# Side-chain substitutions in a minibinder against a ribonuclease P protein

A helical phenylalanine stands out among the aliphatic and basic side chains of this site on the ribonuclease P protein component from the Parcubacteria group. The ligand is a 76-residue minibinder. All structures are models, and every statement about binding is a prediction drawn from them, not a measurement.

Target sequence: MLAKKYRLPVHKIFKIRGRTSGNNYFSVKITGNTLGFNRFGAVIGAKVSKKAVVRNKLRRLIFNTVRQNYKNMESPSGLDVLIIMKPAAVNLSEQEIKNLIIGALQRYVQ

Starting binder: GPSEEEMEELVYAFVEYKNDVLERQAEELRRRNGGRMSEEELWDEAERRFSPRERAKYREMARELFGEEAAEQLQQ

Here is the predicted structure of the unmutated complex.
Amino acid sequence: MLAKKYRLPVHKIFKIRGRTSGNNYFSVKITGNTLGFNRFGAVIGAKVSKKAVVRNKLRRLIFNTVRQNYKNMESPSGLDVLIIMKPAAVNLSEQEIKNLIIGALQRYVQ
Amino acid sequence: GPSEEEMEELVYAFVEYKNDVLERQAEELRRRNGGRMSEEELWDEAERRFSPRERAKYREMARELFGEEAAEQLQQ
């Protein structure tokens, strides 16, 4: 599980003023920070699933994927990255979601 | 008043706040129940415990960080 240091605090989600990218399954908002490391947030709303256990499973899948596949957590250039899941993502397997997240990290985060 | 984009961001921040609270509550329930509850049962119980006080805490934080109009939009 991604350590709390690398998760976006709630008050920073409001202030993400930057580039928005994405695909049919999620949006990625990215802005710079001054911390020297990257932080990640994950928004999974009720439109994706009404069950809290499902939303948490997806949230943990995203954070574990970031932890396991992103080696530059402590980079001189720090980014705040918000991943916003879209309803269509519920139709994907866990492996498909992982692969899409890895691709987004490579394309949009450094 | 907050823009349409700012309102969307407040909703995103609330979703994450709630998920963070639910995660902590579910972990506490898991610890206390020693495996007696399924994950679905733990998360359903955590969501039932998500109280008006937790909503008020978020609303006050929003007021402090984003102003009175933001807090008013979160009363729903």
């Amino acid at each position: 599980m991604l350590a709390k240091k690398y998760r976006l605090p709630v008050h920073k989600i409001f202030k993400i003023r930057g580039r928005t990218s994405g695909n049919n399954y999620f949006s990625v908002k990215i802005t710079g920070n001054t911390l020297g490391f990257n932080r990640f947030g994950a928004v999974i709303g009720a439109k994706v699933s009404k069950k809290a256990v499902v939303r948490n499973k997806l949230r943990r899948l995203i954070f574990n994927t970031v932890r396991q596949n992103y080696k530059n957590m402590e980079s001189p250039s720090g980014l705040d990255v918000l991943i916003i899941m879209k309803p269509a993502a519920v139709n994907l397997s866990e492996q498909e979601i992982k692969n899409l997240i890895i691709g987004a990290l490579q394309r949009y985060v450094q | 008043g907050p823009s349409e984009e700012e309102m969307e961001e407040l909703v995103y921040a609330f979703v994450e706040y709630k998920n963070d609270v639910l995660e902590r509550q579910a972990e506490e329930l898991r610890r206390r129940n020693g495996g007696r509850m399924s994950e679905e049962e733990l998360w359903d119980e955590a969501e039932r415990r998500f109280s008006p006080r937790e909503r008020a805490k978020y609303r006050e934080m929003a007021r402090e960080l984003f102003g009175e109009e933001a807090a008013e939009q979160l009363q729903q």

The binder's first helix lies against target Val10, Ile13, Phe14, Val43 and Ile84 and forms salt bridges with Arg7, Arg17, Arg59 and Arg60. Its second helix meets target Ala52, Val53 and Asn56. Each mutant is made from, and compared with, the best design so far, called the template. All substitutions are in the binder.

## 1. Glu6Phe

Should Glu6Phe be made, recognition of the target is predicted to improve. In the first helix, Glu6 packs against target Phe14 and pairs with Arg17; Phe6 keeps only the packing. Contact between aromatic rings may outweigh the lost salt bridge, although contacts also shift elsewhere, with binder Glu23 releasing target Arg60. Phe6 enters the template.

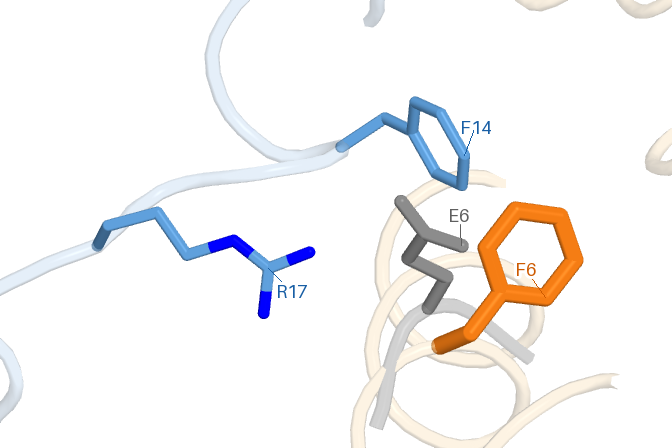
Glu6Phe near target Phe14 and Arg17, with the old side chain gray, the new one orange and target residues blue. In every panel, a dashed line is a polar contact in that particular model; the text follows the consensus of the predictions, so the two can differ.

## 2. Phe6Gln

In mutant Phe6Gln, predicted binding is greatly diminished. The packing against target Phe14 disappears, and glutamine only grazes Arg17. Having neither a ring nor a negative charge, it seems to serve neither neighbor. Phe6 stays.

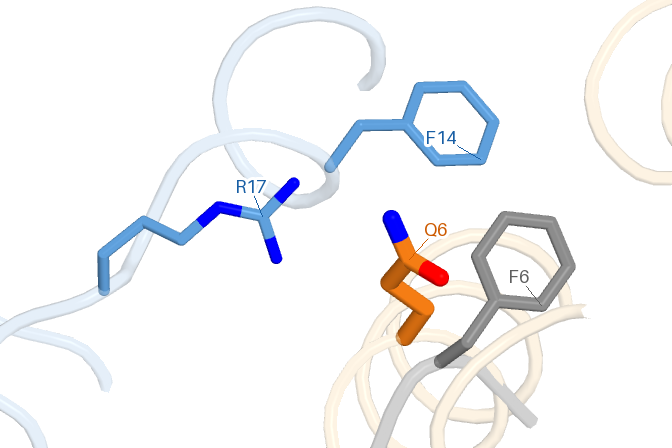
Phe6Gln with target Phe14 and Arg17.

## 3. Ala13Pro and Leu22Phe

After Ala13Pro and Leu22Phe, the binder is expected to hold the target far more loosely than the template does. Ala13 rests against target Phe14, while Leu22 lies at the fringe of Ala52 and Arg55. The mutant yields no reliable complex. Proline could disrupt the first helix, but its effect cannot be separated from that of the bulkier Phe22. Neither is kept.

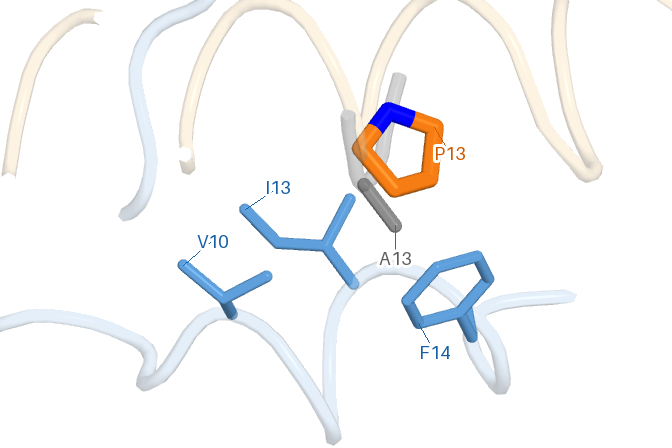
Ala13Pro with target Val10, Ile13 and Phe14.

## 4. Val15Tyr and Tyr17Phe

Val15Tyr with Tyr17Phe is a predicted loss for binding. Val15 packs against the target strand at Val43, whereas Tyr15 reaches Gly45 and Ala46 and hydrogen-bonds to the Ala46 backbone. Binder residue 17 contacts target Val10 with or without its hydroxyl. The new hydrogen bond does not rescue the pair, perhaps because tyrosine is bulky for position 15, though neither change is tested alone. The template stands.

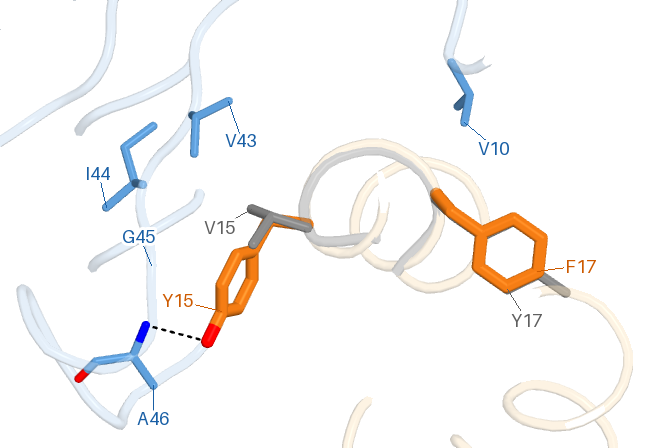
Val15Tyr and Tyr17Phe with target Val10, Val43, Ile44, Gly45 and Ala46.

## 5. Glu9Trp and Glu40Leu

Should Glu9Trp and Glu40Leu be made, predicted recognition deteriorates sharply. Glu9 packs against target Phe14 and pairs with Arg17; Glu40, in the second helix, pairs with Lys51 and touches Val53. The mutant cannot be placed with confidence. Removing acids at both ends of a basic site, or crowding by tryptophan, could be responsible. Both substitutions are dropped.

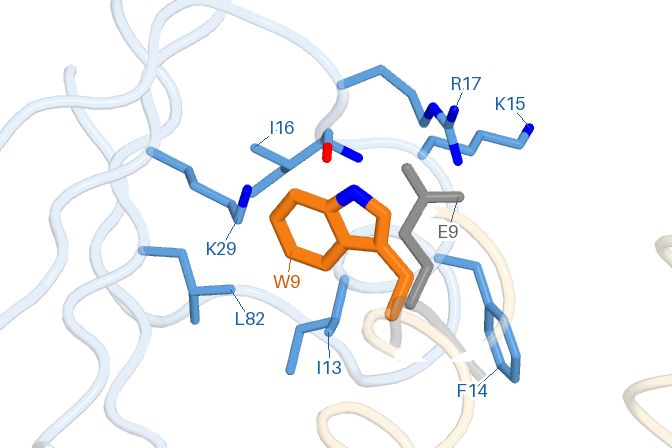
Glu9Trp with target Ile13, Phe14, Lys15, Ile16, Arg17 and Lys29.

## 6. Glu5Asp and Ala13Asn

Mutant Glu5Asp/Ala13Asn shows greatly diminished binding in the prediction. In the template, Glu5 forms a salt bridge with target Arg17, and Ala13 sits against Phe14. No dependable binding geometry emerges for the mutant. Aspartate shortens the acid's reach, and asparagine brings a polar amide to a hydrophobic patch; either may contribute. The template is unchanged.

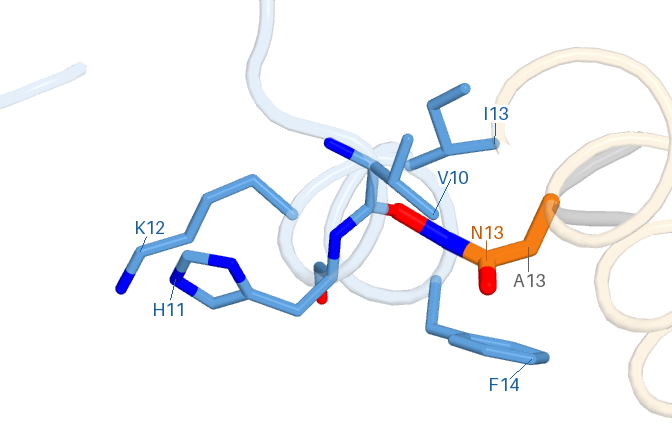
Ala13Asn with target Val10, His11, Lys12, Ile13 and Phe14.

## 7. Lys18Asp

After Lys18Asp, the modeled binder holds the target much more loosely than the template does. Lys18 lies close to target Arg55, so charge reversal might seem helpful, yet no credible complex results. The contacts do not explain this. Aspartate's low helix propensity is one possible cause. Lys18 is retained.

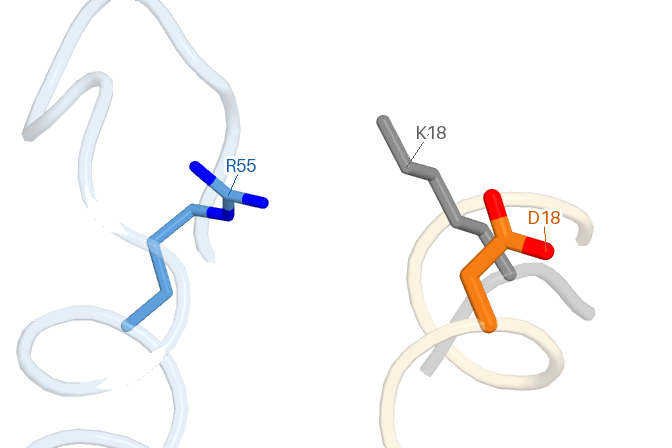
Lys18Asp beside target Arg55.

## 8. Trp43Phe

Trp43Phe is a computed gain for binding. Both rings pack from the second helix against target Ala52, Val53 and Asn56. Elsewhere, binder Ala13 gains target Ile13 and Val15 gains Ile44 and Gly45, while some contacts lapse, including that of binder Asn19 with Arg59. The smaller ring may let the first helix settle more favorably. Phe43 is carried forward.

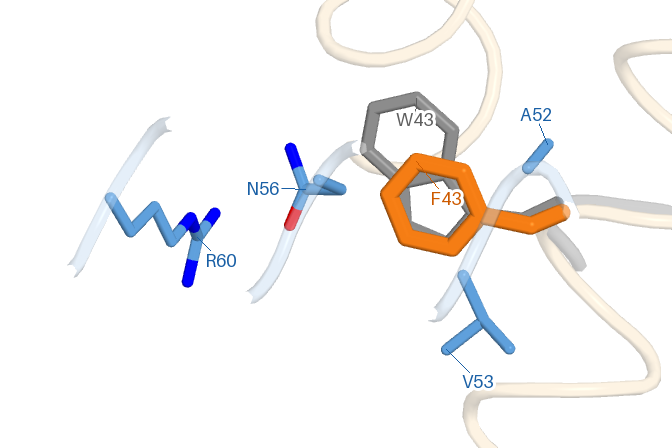
Trp43Phe with target Ala52, Val53, Asn56 and Arg60.

## 9. Glu16Gln and Glu40Arg

Should Glu16Gln and Glu40Arg be made, recognition is expected to deteriorate severely. Glu16 packs against target Ile13 and pairs with Arg59, while Glu40 pairs with Lys51. The mutant has no trustworthy placement. Neutralizing one acid and reversing the other presumably spoils the charge match, in unknown proportions. Both glutamates stay.

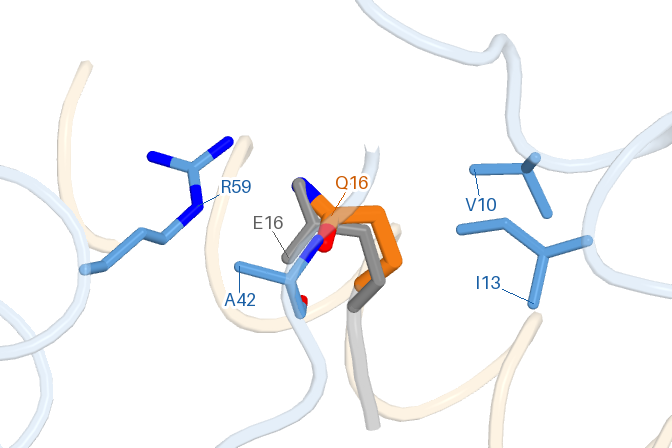
Glu16Gln, laid onto the earlier design's pose, with target Val10, Ile13, Ala42 and Arg59.

## 10. Leu22Ile

In mutant Leu22Ile, predicted binding is essentially preserved. Either isomer merely brushes target Ala52 and Arg55, which probably explains the indifference. An added contact between binder Glu47 and target Ala52 brings no clear benefit, and Leu22 remains.

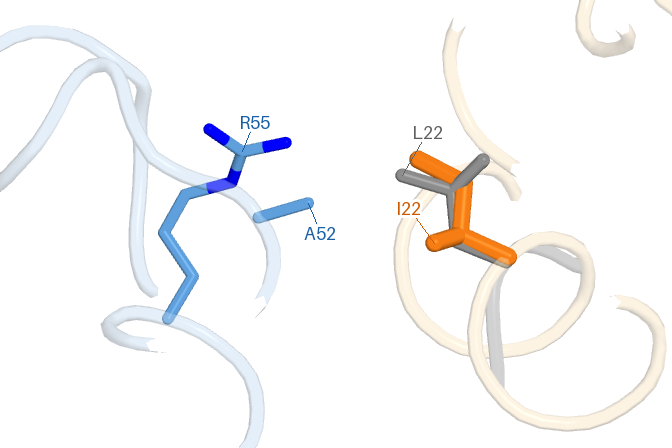
Leu22Ile with target Ala52 and Arg55.

## 11. Glu16Lys

After Glu16Lys, the binder is predicted to hold the target far more loosely than the template does. The substitution removes the salt bridge to target Arg59 and puts a positive charge in its place, and no convincing complex forms. This single change suggests that the acid matters, consistent with the earlier mutant containing Gln16. Glu16 is kept.

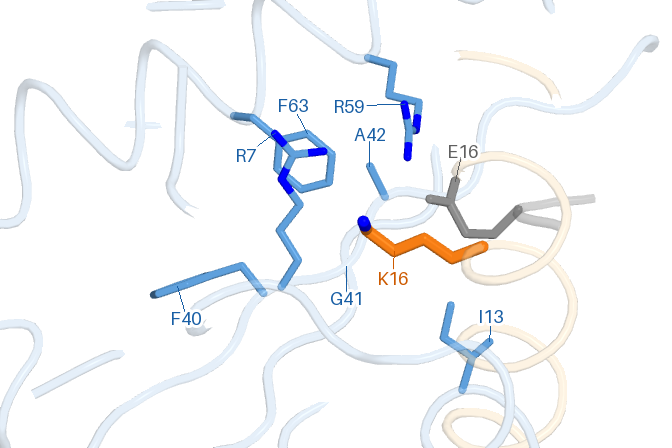
Glu16Lys, laid onto the earlier design's pose, with target residues including Arg7, Ile13, Ala42 and Arg59.

## 12. Glu5Lys

Glu5Lys is roughly binding-neutral in the model. A salt bridge with target Arg17 gives way to neighboring like charges, while binder Phe6 gains contact with target Lys15. Near the start of the helix, a long, flexible side chain may escape much of the repulsion. The template keeps Glu5.

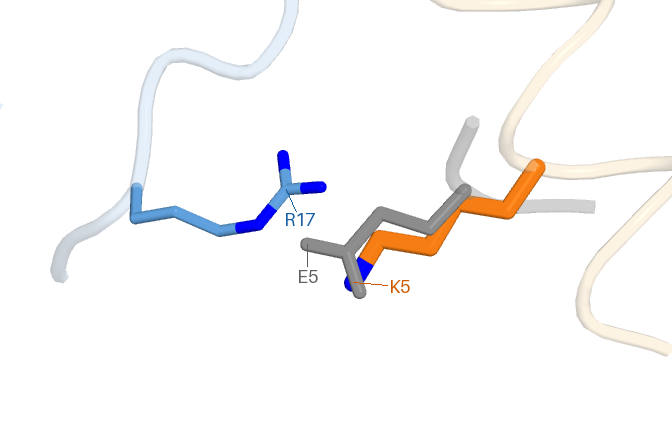
Glu5Lys beside target Arg17.

## 13. Glu9Asn and Tyr12Asn

Should Glu9Asn and Tyr12Asn be made, modeled recognition improves. Residue 9 gives up its salt bridge with target Arg17 and its contact with Lys15, but still packs against Phe14. Its new amide hydrogen-bonds to Lys29 and to the backbone of Phe14 and Ile16. Asn12 retains tyrosine's contact with target Val43 but not Ile84. The hydrogen bonds plausibly fix the helix in place, although the gain belongs to the pair. Both join the template.

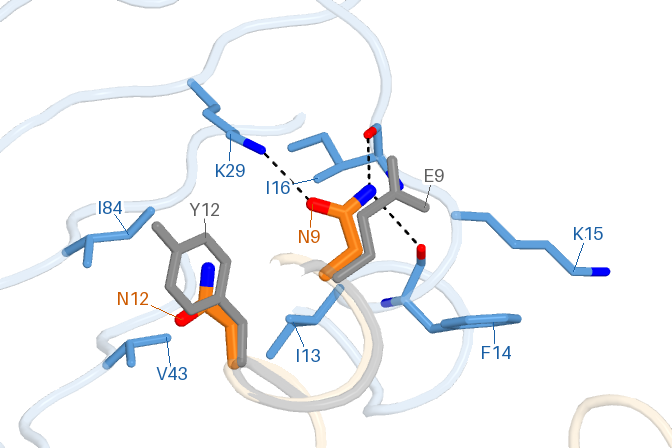
Glu9Asn and Tyr12Asn with target Ile13, Phe14, Lys15, Ile16, Lys29, Val43 and Ile84.

## 14. Glu39Lys

Mutant Glu39Lys has greatly diminished predicted binding. Glu39, in the second helix, scarcely reaches target Val53. The mutant docks differently, with Lys39 just brushing target Thr20, Ser21 and Gly22. So slight an original contact cannot explain the loss, though added positive charge near a basic surface might. Glu39 stays.

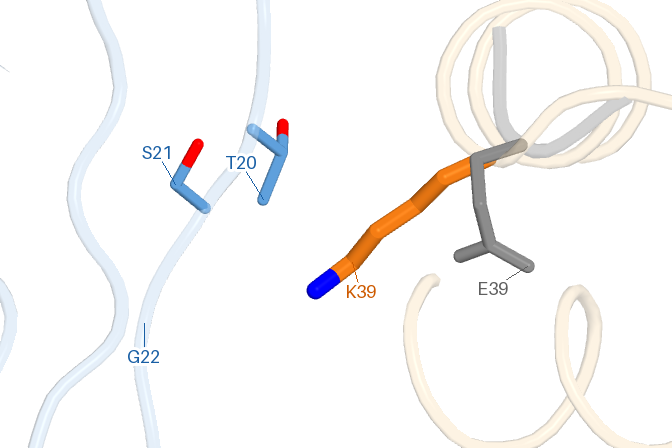
Glu39Lys, with the old binder laid onto the new pose, near target Thr20, Ser21 and Gly22.

## 15. Phe6Asp and Val15Ala

After Phe6Asp and Val15Ala, the binder is expected to hold the target more tightly than the template does. Asp6 trades packing against target Phe14 for a salt bridge with Arg17, which Gln6 could not form. Ala15 only skims Val43, Ile44 and Gly45, where valine packs. Binder Asn12 and Asn19 gain target Ile84 and Arg55, respectively, while binder Glu8, Met61 and Leu65 lose contacts with Lys29, Val10 and His11. The charge pair, a reseated helix or both may explain the gain. Both substitutions are adopted.

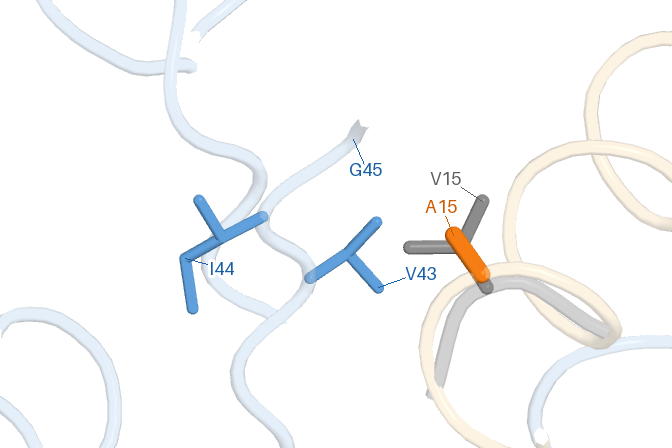
Val15Ala with target Val43, Ile44 and Gly45.

## 16. Ala13Leu and Asp20Glu

Ala13Leu with Asp20Glu is a large predicted loss for binding. Leu13 extends alanine's contacts with target Ile13 and Phe14 to Val10 and His11. Glu20, although still acidic, loses aspartate's salt bridge with target Arg59. Leucine may overfill its space, or the lost bridge may dominate; the pair leaves this open. Neither is kept.

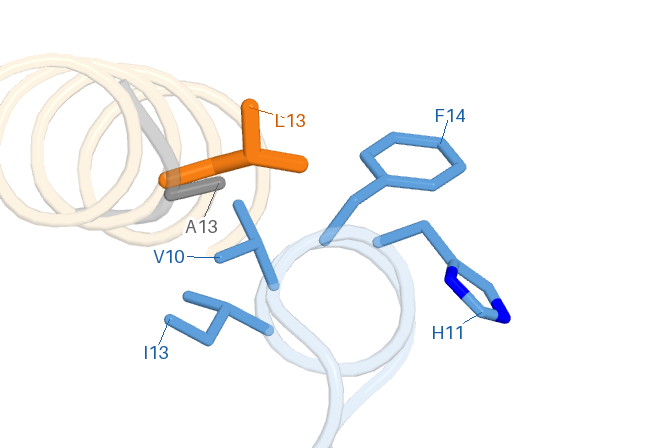
Ala13Leu with target Val10, His11, Ile13 and Phe14.

## The best design and what the target favors

Mutant 15 is the best overall, with a confidently modeled interface and much better predicted binding than the start. It carries Glu6Asp, Glu9Asn, Tyr12Asn, Val15Ala and Trp43Phe.

Final binder: GPSEEDMENLVNAFAEYKNDVLERQAEELRRRNGGRMSEEELFDEAERRFSPRERAKYREMARELFGEEAAEQLQQ

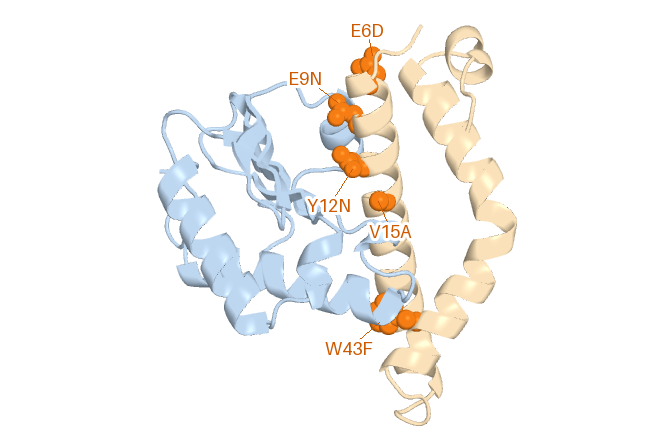
The final complex, with the target pale blue, the binder pale orange and side chains that differ from the start as orange spheres.

The predictions favor compact side chains along the binder's first helix. Asn9 hydrogen-bonds to the target backbone at Phe14 and Ile16, Asn12 meets Val43 and Ile84, and Ala15 lies near Gly45. Ala13 fits against target Ile13 and Phe14; every replacement fares badly, though always alongside another substitution. Position 6 appears to need an aromatic ring for Phe14 or an acid for Arg17. In the second helix, phenylalanine at position 43 suits target Ala52, Val53 and Asn56 better than tryptophan does.

Around this packing, the models favor acids: binder Glu16, Asp20 and Glu23 for target Arg59, and Glu40 for Lys51, with the clearest evidence for Glu16. Binder positions 5 and 22 tolerate lysine and isoleucine, respectively. The predictions argue against lysine at 16 or 39, glutamine at 6 and, despite the target's basic surface, aspartate at 18, and they suggest caution with bulky residues at 9, 13 and 15.